Engineer: The target is a YqcC-like domain-containing protein from Gammaproteobacteria, with this sequence: MALLLLAAELRAAGCGNLFAARAGQPEVLDRMQAIYSEVADQLLQLEGELRRLELWQGEAPPAEALASTEPFCVDTLTLPQWLQFIFLPRMQMMIEQEVPLPRECGIAPIAEEFFKGRGGAAELVAILEAIDQRLQRG

The starting design is an 84-residue minibinder: NRRFKSPEEFLRALLQFSMVLNYVGMQAELRALIRRARREGDDELLREAERLLRAVKEVAKDPDDEEAYFEIHEEFMRFLRKYR

Predicted structure:
């Protein structure tokens, strides 16, 4: 929201040369690219771990299941389905469009509950915790 | 890991996070329909999809208005059933 205004202020101060500004060099833009790059890497790790655990499916759920208004589509999707068909594609769209990412998500607690009593998901939960923390930090 | 003061605050945060993703999804679908309408010369689909896209964007500006979220989502689903 105010990142463009902040970028202009930081560019002027951080440059030390009022004539250096030609195209998109503010330190705010560098921070925005850092969060997008870091979250994009985390999304790749998430996909890889879903595949490693054999939780990545080839056929999409029905359109009606994807259209749930319940948080995390809890009434129509499993958590791995929600991650694969909702979370990952929509987060990637936000990164590609360079729009603000959500700041609070709480995915890791949901995953801890979903995988309670199942072995093998510790790395998946750790990736989700890292994503939660990165988004919260902004 | 996350600590909320109450279960109600936690559930509200989950809903609002889900709303952000769902607004993104609705907009993406509407943009795809707009591209299709332009490609096919379907003026009715184009007009209706562009109007709804503007409405979704406007509603999305208030992330705390959960009632508006459910209302626009219902309108979006009615639109999809008409055009698949």
């Amino acid at each position: 929201m105010a990142l463009l205004l902040l970028a202009a202020e930081l560019r002027a101060a951080g440059c030390g040369n009022l004539f250096a500004a030609r195209a998109g060099q503010p330190e705010v833009l560098d921070r925005m690219q850092a969060i997008y790059s870091e979250v994009a890497d985390q999304l790749l790790q998430l996909e890889g771990e879903l595949r490693r655990l054999e939780l990545w499916q080839g056929e999409a759920p029905p359109a009606e299941a994807l259209a749930s208004t319940e948080p995390f589509c809890v009434d129509t999707l499993t958590l791995p389905q929600w991650l694969q068909f909702i979370f990952l594609p929509r987060m990637q769209m936000m990164i590609e469009q360079e729009v603000p990412l959500p700041r609070e998500c709480g995915i890791a607690p949901i995953a801890e509950e979903f995988f309670k009593g199942r072995g093998g998901a510790a790395e998946l939960v750790a990736i989700l915790e890292a994503i939660d923390q990165r988004l919260q930090r902004g | 890991n996350r600590r909320f003061k109450s279960p109600e605050e936690f559930l509200r945060a989950l809903l609002q996070f889900s709303m952000v993703l769902n607004y993104v999804g609705m907009q993406a679908e509407l943009r795809a329909l707009i591209r299709r309408a332009r490609r096919e010369g379907d003026d009715e689909l184009l007009r209706e999809a562009e109007r709804l896209l503007r409405a979704v964007k406007e509603v999305a500006k208030d992330p705390d208005d959960e009632e508006a979220y459910f209302e626009i989502h219902e309108e979006f689903m009615r639109f999809l059933r008409k055009y698949r």

Where do they meet?

Analyst: The binder's first helix lies along a largely hydrophobic target surface that includes Phe72, Trp82, Phe87, Met93, Met94 and Pro102. Its third helix rests against the target's Ala67 and Thr69. All structures and binding changes here are computed predictions, not experimental observations.

Engineer: Tell me plainly whether L15A with F17H helps or harms the binder.

Analyst: It harms predicted binding severely. In the starting design, binder Leu15 rests on target Pro71, while binder Phe17 nestles among the target's Phe72, Trp82, Phe87, Pro102, Cys105 and Ile107. The mutant has no reliable bound arrangement. Both mutations reduce hydrophobic surface, but this pair alone cannot separate their effects.

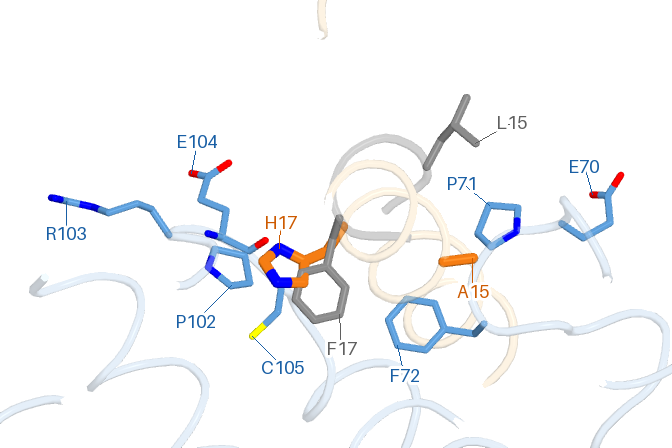
F17H and L15A are laid onto the earlier pose near target Pro71, Phe72 and Pro102, with old side chains gray, new ones orange and target residues blue. Only one of the repeated predictions is pictured each time, with dashes for its possible hydrogen bonds; the text counts only contacts that most of the models share.

Engineer: Is binding enhanced by V24M with F70Q?

Analyst: No, it is predicted to be greatly diminished. Binder Val24 sits against target Arg90, Met93 and Met94, and binder Phe70 against target Thr69. The mutant cannot be placed with confidence. The longer methionine may crowd its site, or glutamine may be a poor substitute for the aromatic ring.

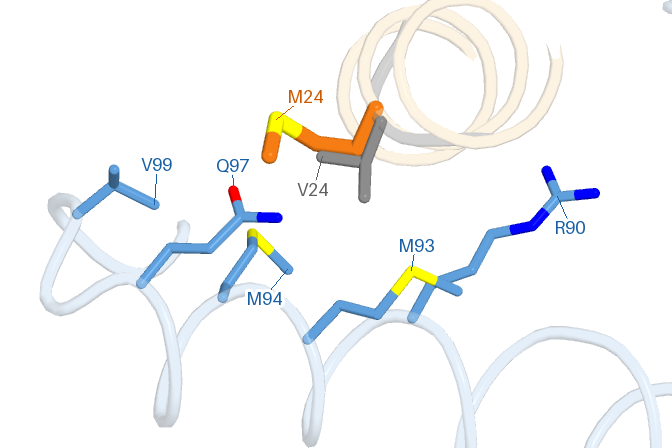
V24M is overlaid on the earlier pose beside target Arg90, Met93 and Met94.

Engineer: Can F17H alone be regarded as beneficial?

Analyst: No, it is modelled as highly detrimental. Even with binder Leu15 intact, no dependable pose remains. Histidine is aromatic but much more polar than phenylalanine, which probably suits this hydrophobic pocket badly.

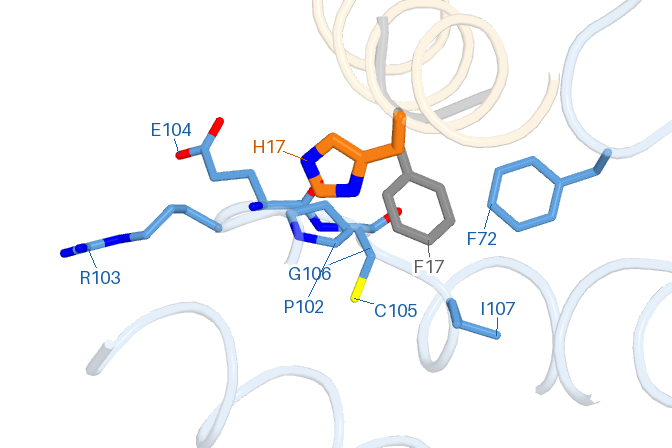
F17H is superimposed on the earlier pose among target Phe72, Pro102, Cys105 and Ile107.

Engineer: Could you say whether E9A, V20I and R84Q together are favourable?

Analyst: Yes, the prediction is favourable, and this becomes the best design so far. Binder Ile20 meets target Met94 and Pro102 as valine did, and its extra carbon may fill the space better. Binder positions 9 and 84 make no lasting target contact before or after, but both lose a charge, so the gain cannot be assigned to V20I alone.

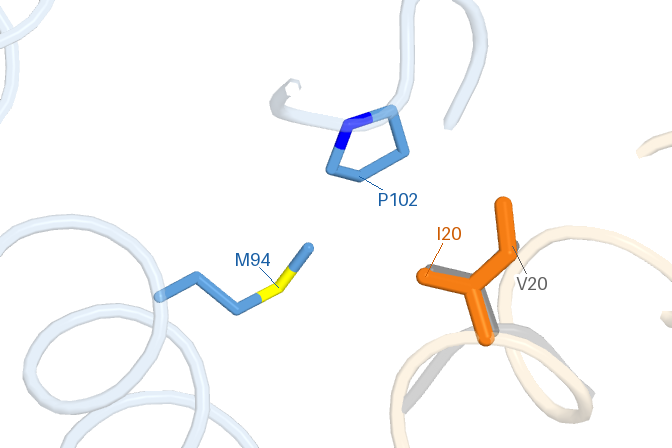
V20I is shown beside target Met94 and Pro102.

Engineer: Does adding L14E, L21I and H73K help or harm?

Analyst: It harms predicted binding badly, leaving no trustworthy pose. Beforehand, binder Leu14 touches target Phe72, and binder Leu21 lies against target Trp82, Phe87, Arg90 and Met91. Binder His73 hydrogen-bonds to the backbone of target Ala67. A charge beside an aromatic ring, altered branching or the loss of that bond could each be responsible.

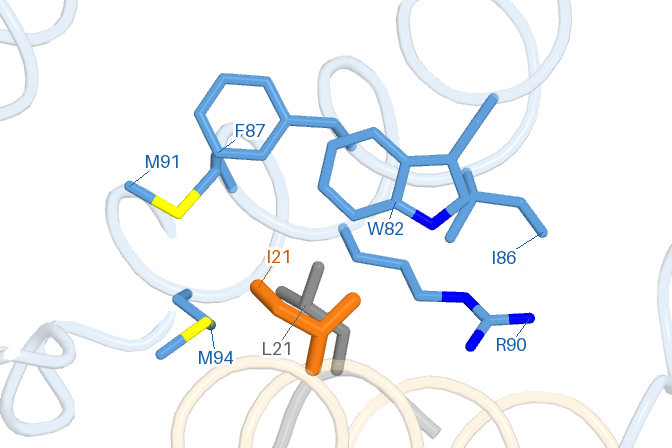
L21I is shown among target Trp82, Phe87, Arg90 and Met91.

Engineer: Do A13R and A28F enhance binding?

Analyst: No, computed binding is diminished. Binder Ala13 only grazes target Glu104, whereas arginine forms a salt bridge with it. Binder Phe28 meets target Met93, as alanine did. Elsewhere, binder Phe4 and Phe10 gain contacts with target Pro109 and Ile110 respectively, while binder Leu21 loses target Met91. The contacts do not clearly explain the decline, but a new salt bridge evidently guarantees nothing.

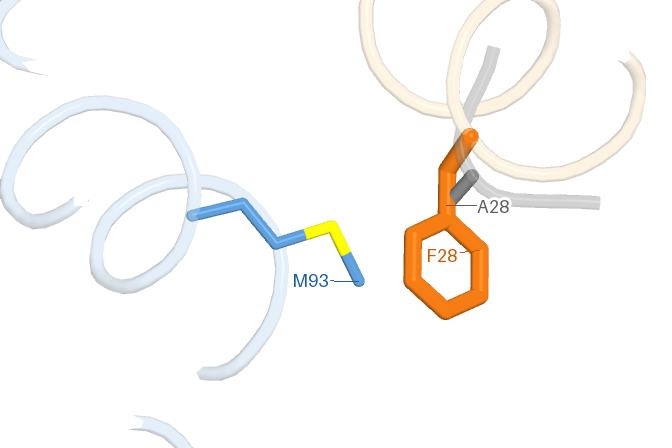
A28F is shown next to target Met93.

Engineer: Is the combination of F10H, L14V and L21F beneficial for engaging the target?

Analyst: No, it is predicted to be very detrimental. Binder Phe10 skims target Gly106, Pro109 and Ile110, while the binder's Leu14 and Leu21 cover the target's aromatic patch. The mutant has no convincing placement. Phenylalanine may be too bulky at position 21, though the other mutations cloud that reading.

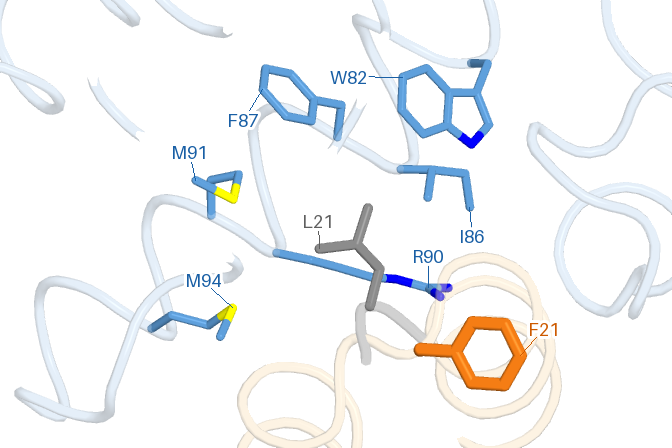
L21F is laid onto the earlier pose near target Trp82, Ile86, Phe87 and Arg90.

Engineer: Is L15N a favourable change?

Analyst: It is neutral in the prediction and is not carried forward. Binder Leu15 only brushes target Thr69 and Pro71 in the best design so far, and asparagine still brushes that proline. Such a marginal contact seems not to need a hydrophobic side chain.

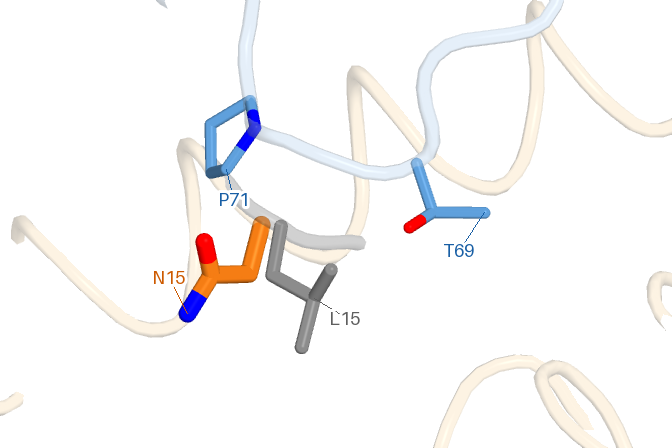
L15N is shown near target Thr69 and Pro71.

Engineer: Tell me whether F17R helps or harms.

Analyst: It harms modelled binding greatly. Binder Phe17 occupies the pocket around target Trp82, Phe87 and Ile107, and with arginine no reliable complex emerges. Burying a charge there is probably costly, consistent with the result for histidine.

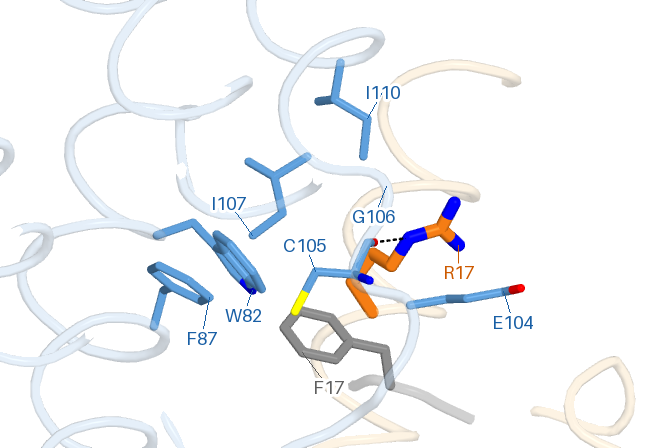
F17R is shown with target Trp82, Phe87, Cys105 and Ile107.

Engineer: Is binding enhanced by L14Y, S18D and L21F?

Analyst: No, it is expected to fall sharply. The mutations replace both binder leucines on the aromatic patch, along with binder Ser18, which hydrogen-bonds to the backbone of target Phe72. The mutant's placement is uncertain. The larger rings may clash, and aspartate adds a charge while lacking serine's ability to donate a side-chain hydrogen bond.

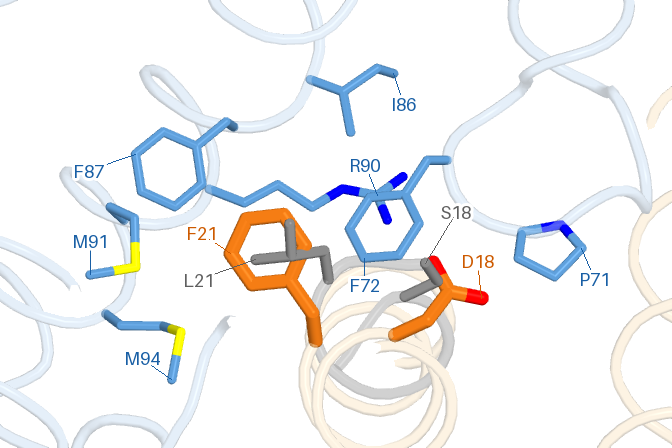
L21F and S18D are shown near target Pro71, Phe72, Phe87 and Arg90.

Engineer: Can N1S with S18R be considered beneficial?

Analyst: No, it is computed to be strongly detrimental. Binder Asn1 hardly reaches target Glu129, whereas binder Ser18 has that backbone bond. No credible pose remains. A long, charged arginine in place of serine is the likelier cause, although it is not tested alone.

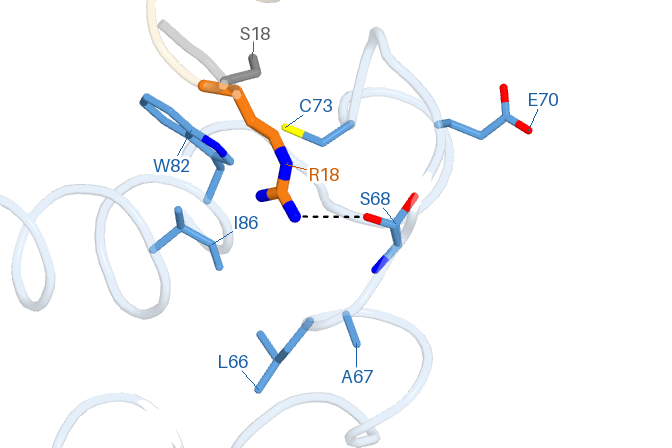
S18R is shown among target Ser68, Glu70, Cys73 and Trp82.

Engineer: Would N22T with R31K be favourable?

Analyst: No, the prediction is very unfavourable. Binder Asn22 lightly touches target Ser68, Thr69 and Arg90, and threonine keeps only the last. Binder position 31 grazes target Gln97 either way. The pose shifts, separating binder Leu21 from target Met91 and binder Tyr69 from target Thr69. These modest substitutions may therefore disturb how both helices sit.

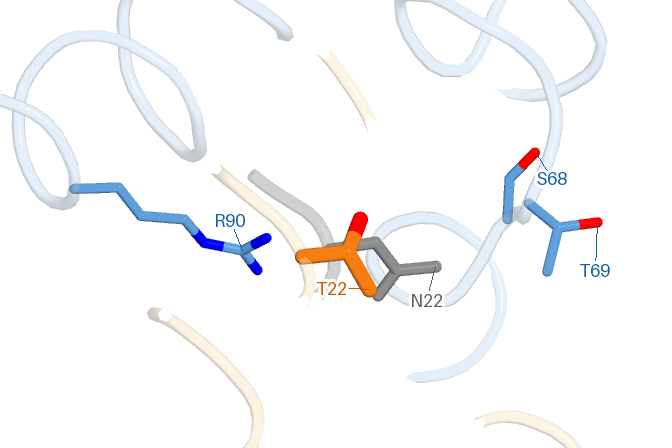
N22T is shown beside target Ser68, Thr69 and Arg90.

Engineer: Does L14A help or harm binding?

Analyst: It helps, according to the prediction, and joins E9A, V20I and R84Q in the best design so far. Binder Leu14 contacts target Phe72, whereas alanine contacts both Pro71 and Phe72. Binder Phe10 also settles against target Ile110. The smaller side chain plausibly lets the helix sit closer.

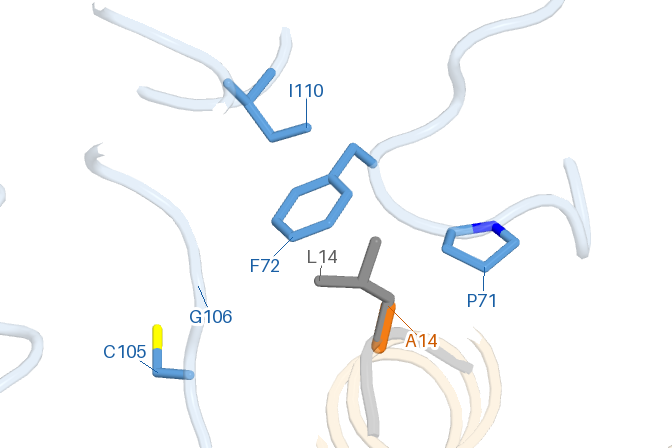
L14A is shown near target Pro71, Phe72 and Ile110.

Engineer: Does I20R enhance binding?

Analyst: No, predicted binding is essentially unaltered, so isoleucine stays. Binder Arg20 keeps the contact with target Pro102 and trades target Met94 for a hydrogen bond to the backbone of target Pro100. Binder Phe4 gains target Cys105, while binder Phe17 loses target Phe72. The gains and losses may cancel.

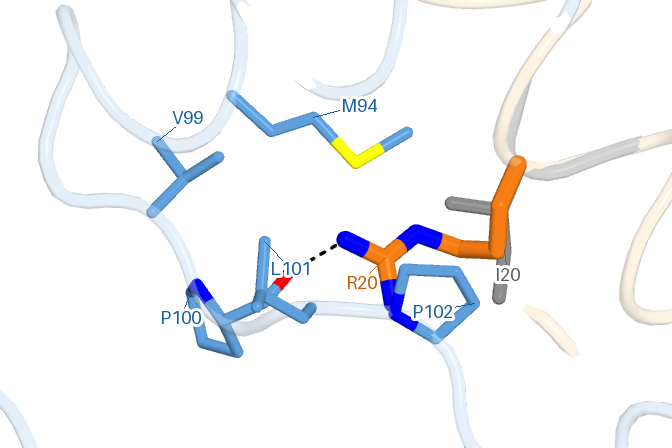
I20R is shown with target Met94, Pro100 and Pro102.

Engineer: Can A14Y with L15I be regarded as beneficial?

Analyst: No, the pair is modelled as highly detrimental. Binder Tyr14 keeps alanine's contacts, reaches target Gly106 and Ile110, and hydrogen-bonds to that glycine's backbone. However, binder Phe10 loses its hold on target Ile110. Binder position 15 remains peripheral. Tyrosine may displace a useful neighbour despite its own added contacts, though a cost from L15I cannot be excluded.

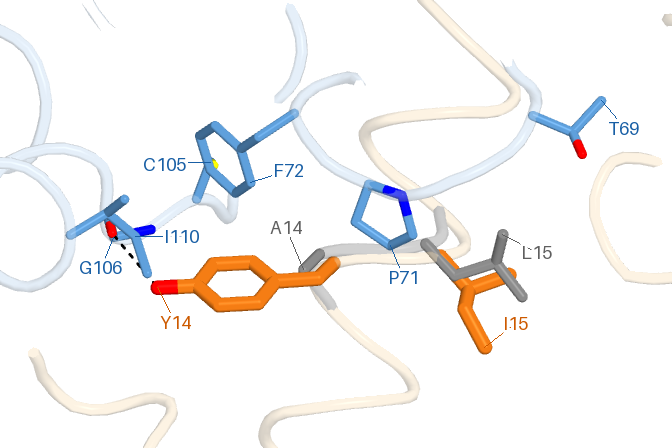
A14Y and L15I are shown near target Pro71, Phe72, Gly106 and Ile110.

Engineer: Could you say whether A28L is favourable?

Analyst: It is predicted to be unfavourable. Binder position 28 rests on target Met93 before and after, so the contacts offer no clear explanation. Together with the mutant containing A28F, it suggests that extra bulk is unwelcome here.

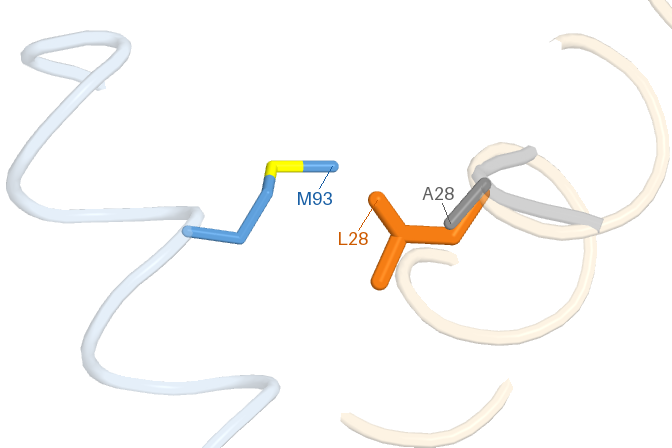
A28L is shown beside target Met93.

Engineer: Plainly, does A13M help or harm?

Analyst: It harms computed binding severely. Binder Ala13 just reaches target Glu104, and methionine leaves no dependable pose. Size alone seems an insufficient reason, since the earlier arginine mutant stays docked. A long side chain that cannot pair with the glutamate may be harder to accommodate.

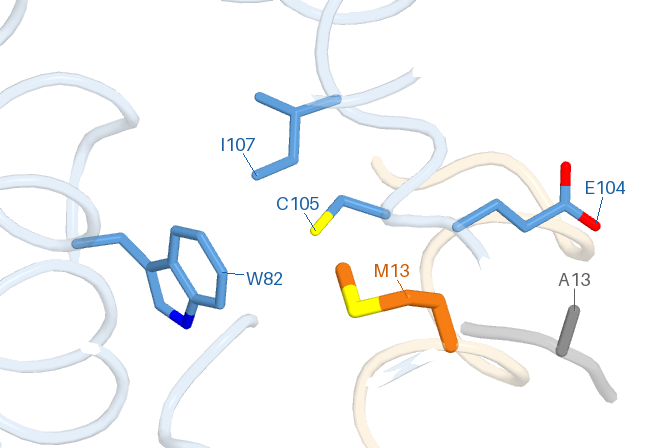
A13M is shown near target Trp82, Glu104, Cys105 and Ile107.

Engineer: Is binding enhanced by F17L with S18Q?

Analyst: Yes, predicted binding is enhanced, and both mutations are kept. Binder Leu17 touches less of the pocket than phenylalanine but retains target Trp82 and Pro102. Binder Ser18 by now only rests on target Pro71, whereas glutamine lies against target Glu70 and Pro71 and hydrogen-bonds to target Trp82 and the backbone of target Phe72. Binder Leu21 also gains target Ile86, and binder Tyr69 bonds to the backbone of target Thr69. Leucine may preserve the hydrophobic fit while glutamine's neutral amide reaches polar partners, but neither mutation is isolated.

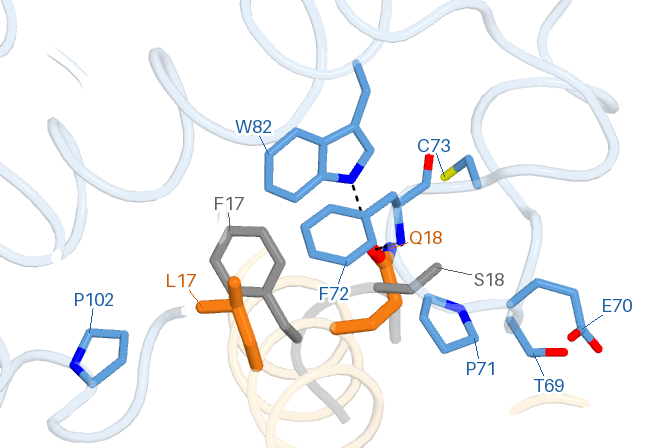
F17L and S18Q are shown among target Glu70, Pro71, Phe72, Trp82 and Pro102.

Engineer: Which design is best overall?

Analyst: The one carrying E9A, L14A, F17L, S18Q, V20I and R84Q. It is predicted to bind far better than the start, with a confidently modelled interface. Its sequence is: NRRFKSPEAFLRAALQLQMILNYVGMQAELRALIRRARREGDDELLREAERLLRAVKEVAKDPDDEEAYFEIHEEFMRFLRKYQ

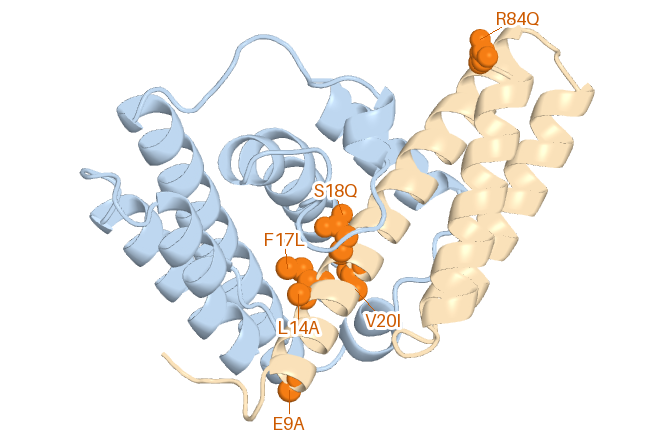
The whole final complex is shown with the target pale blue, the binder pale orange and side chains that differ from the start as orange spheres.

Engineer: What does this target want from a binder?

Analyst: The predictions favor a first helix with a closely fitted hydrophobic face. Binder Leu17 covers target Trp82 and Pro102, binder Leu21 sits among target Trp82, Ile86, Phe87, Arg90 and Met91, and binder Ile20 and Val24 flank target Met94. Alanine is preferred at binder positions 13, 14 and 28, with binder Phe10 reaching target Ile110.

They also favor neutral hydrogen-bonding groups along the target's backbone from Ala67 to Phe72. The binder supplies these through Gln18, introduced together with Leu17, through Asn22, and through Tyr69 and His73 on its third helix. Binder positions 15 and 20 are more forgiving, accepting asparagine and arginine respectively.

The predictions argue against histidine or arginine at binder position 17, methionine at 13 and added bulk at 14 or 28. Charges at 18 and replacements at 21, 22 or 24 also look risky, although that evidence comes only from combined mutations. Overall, they favor side chains that fit without disturbing their neighbours over those that simply add contacts.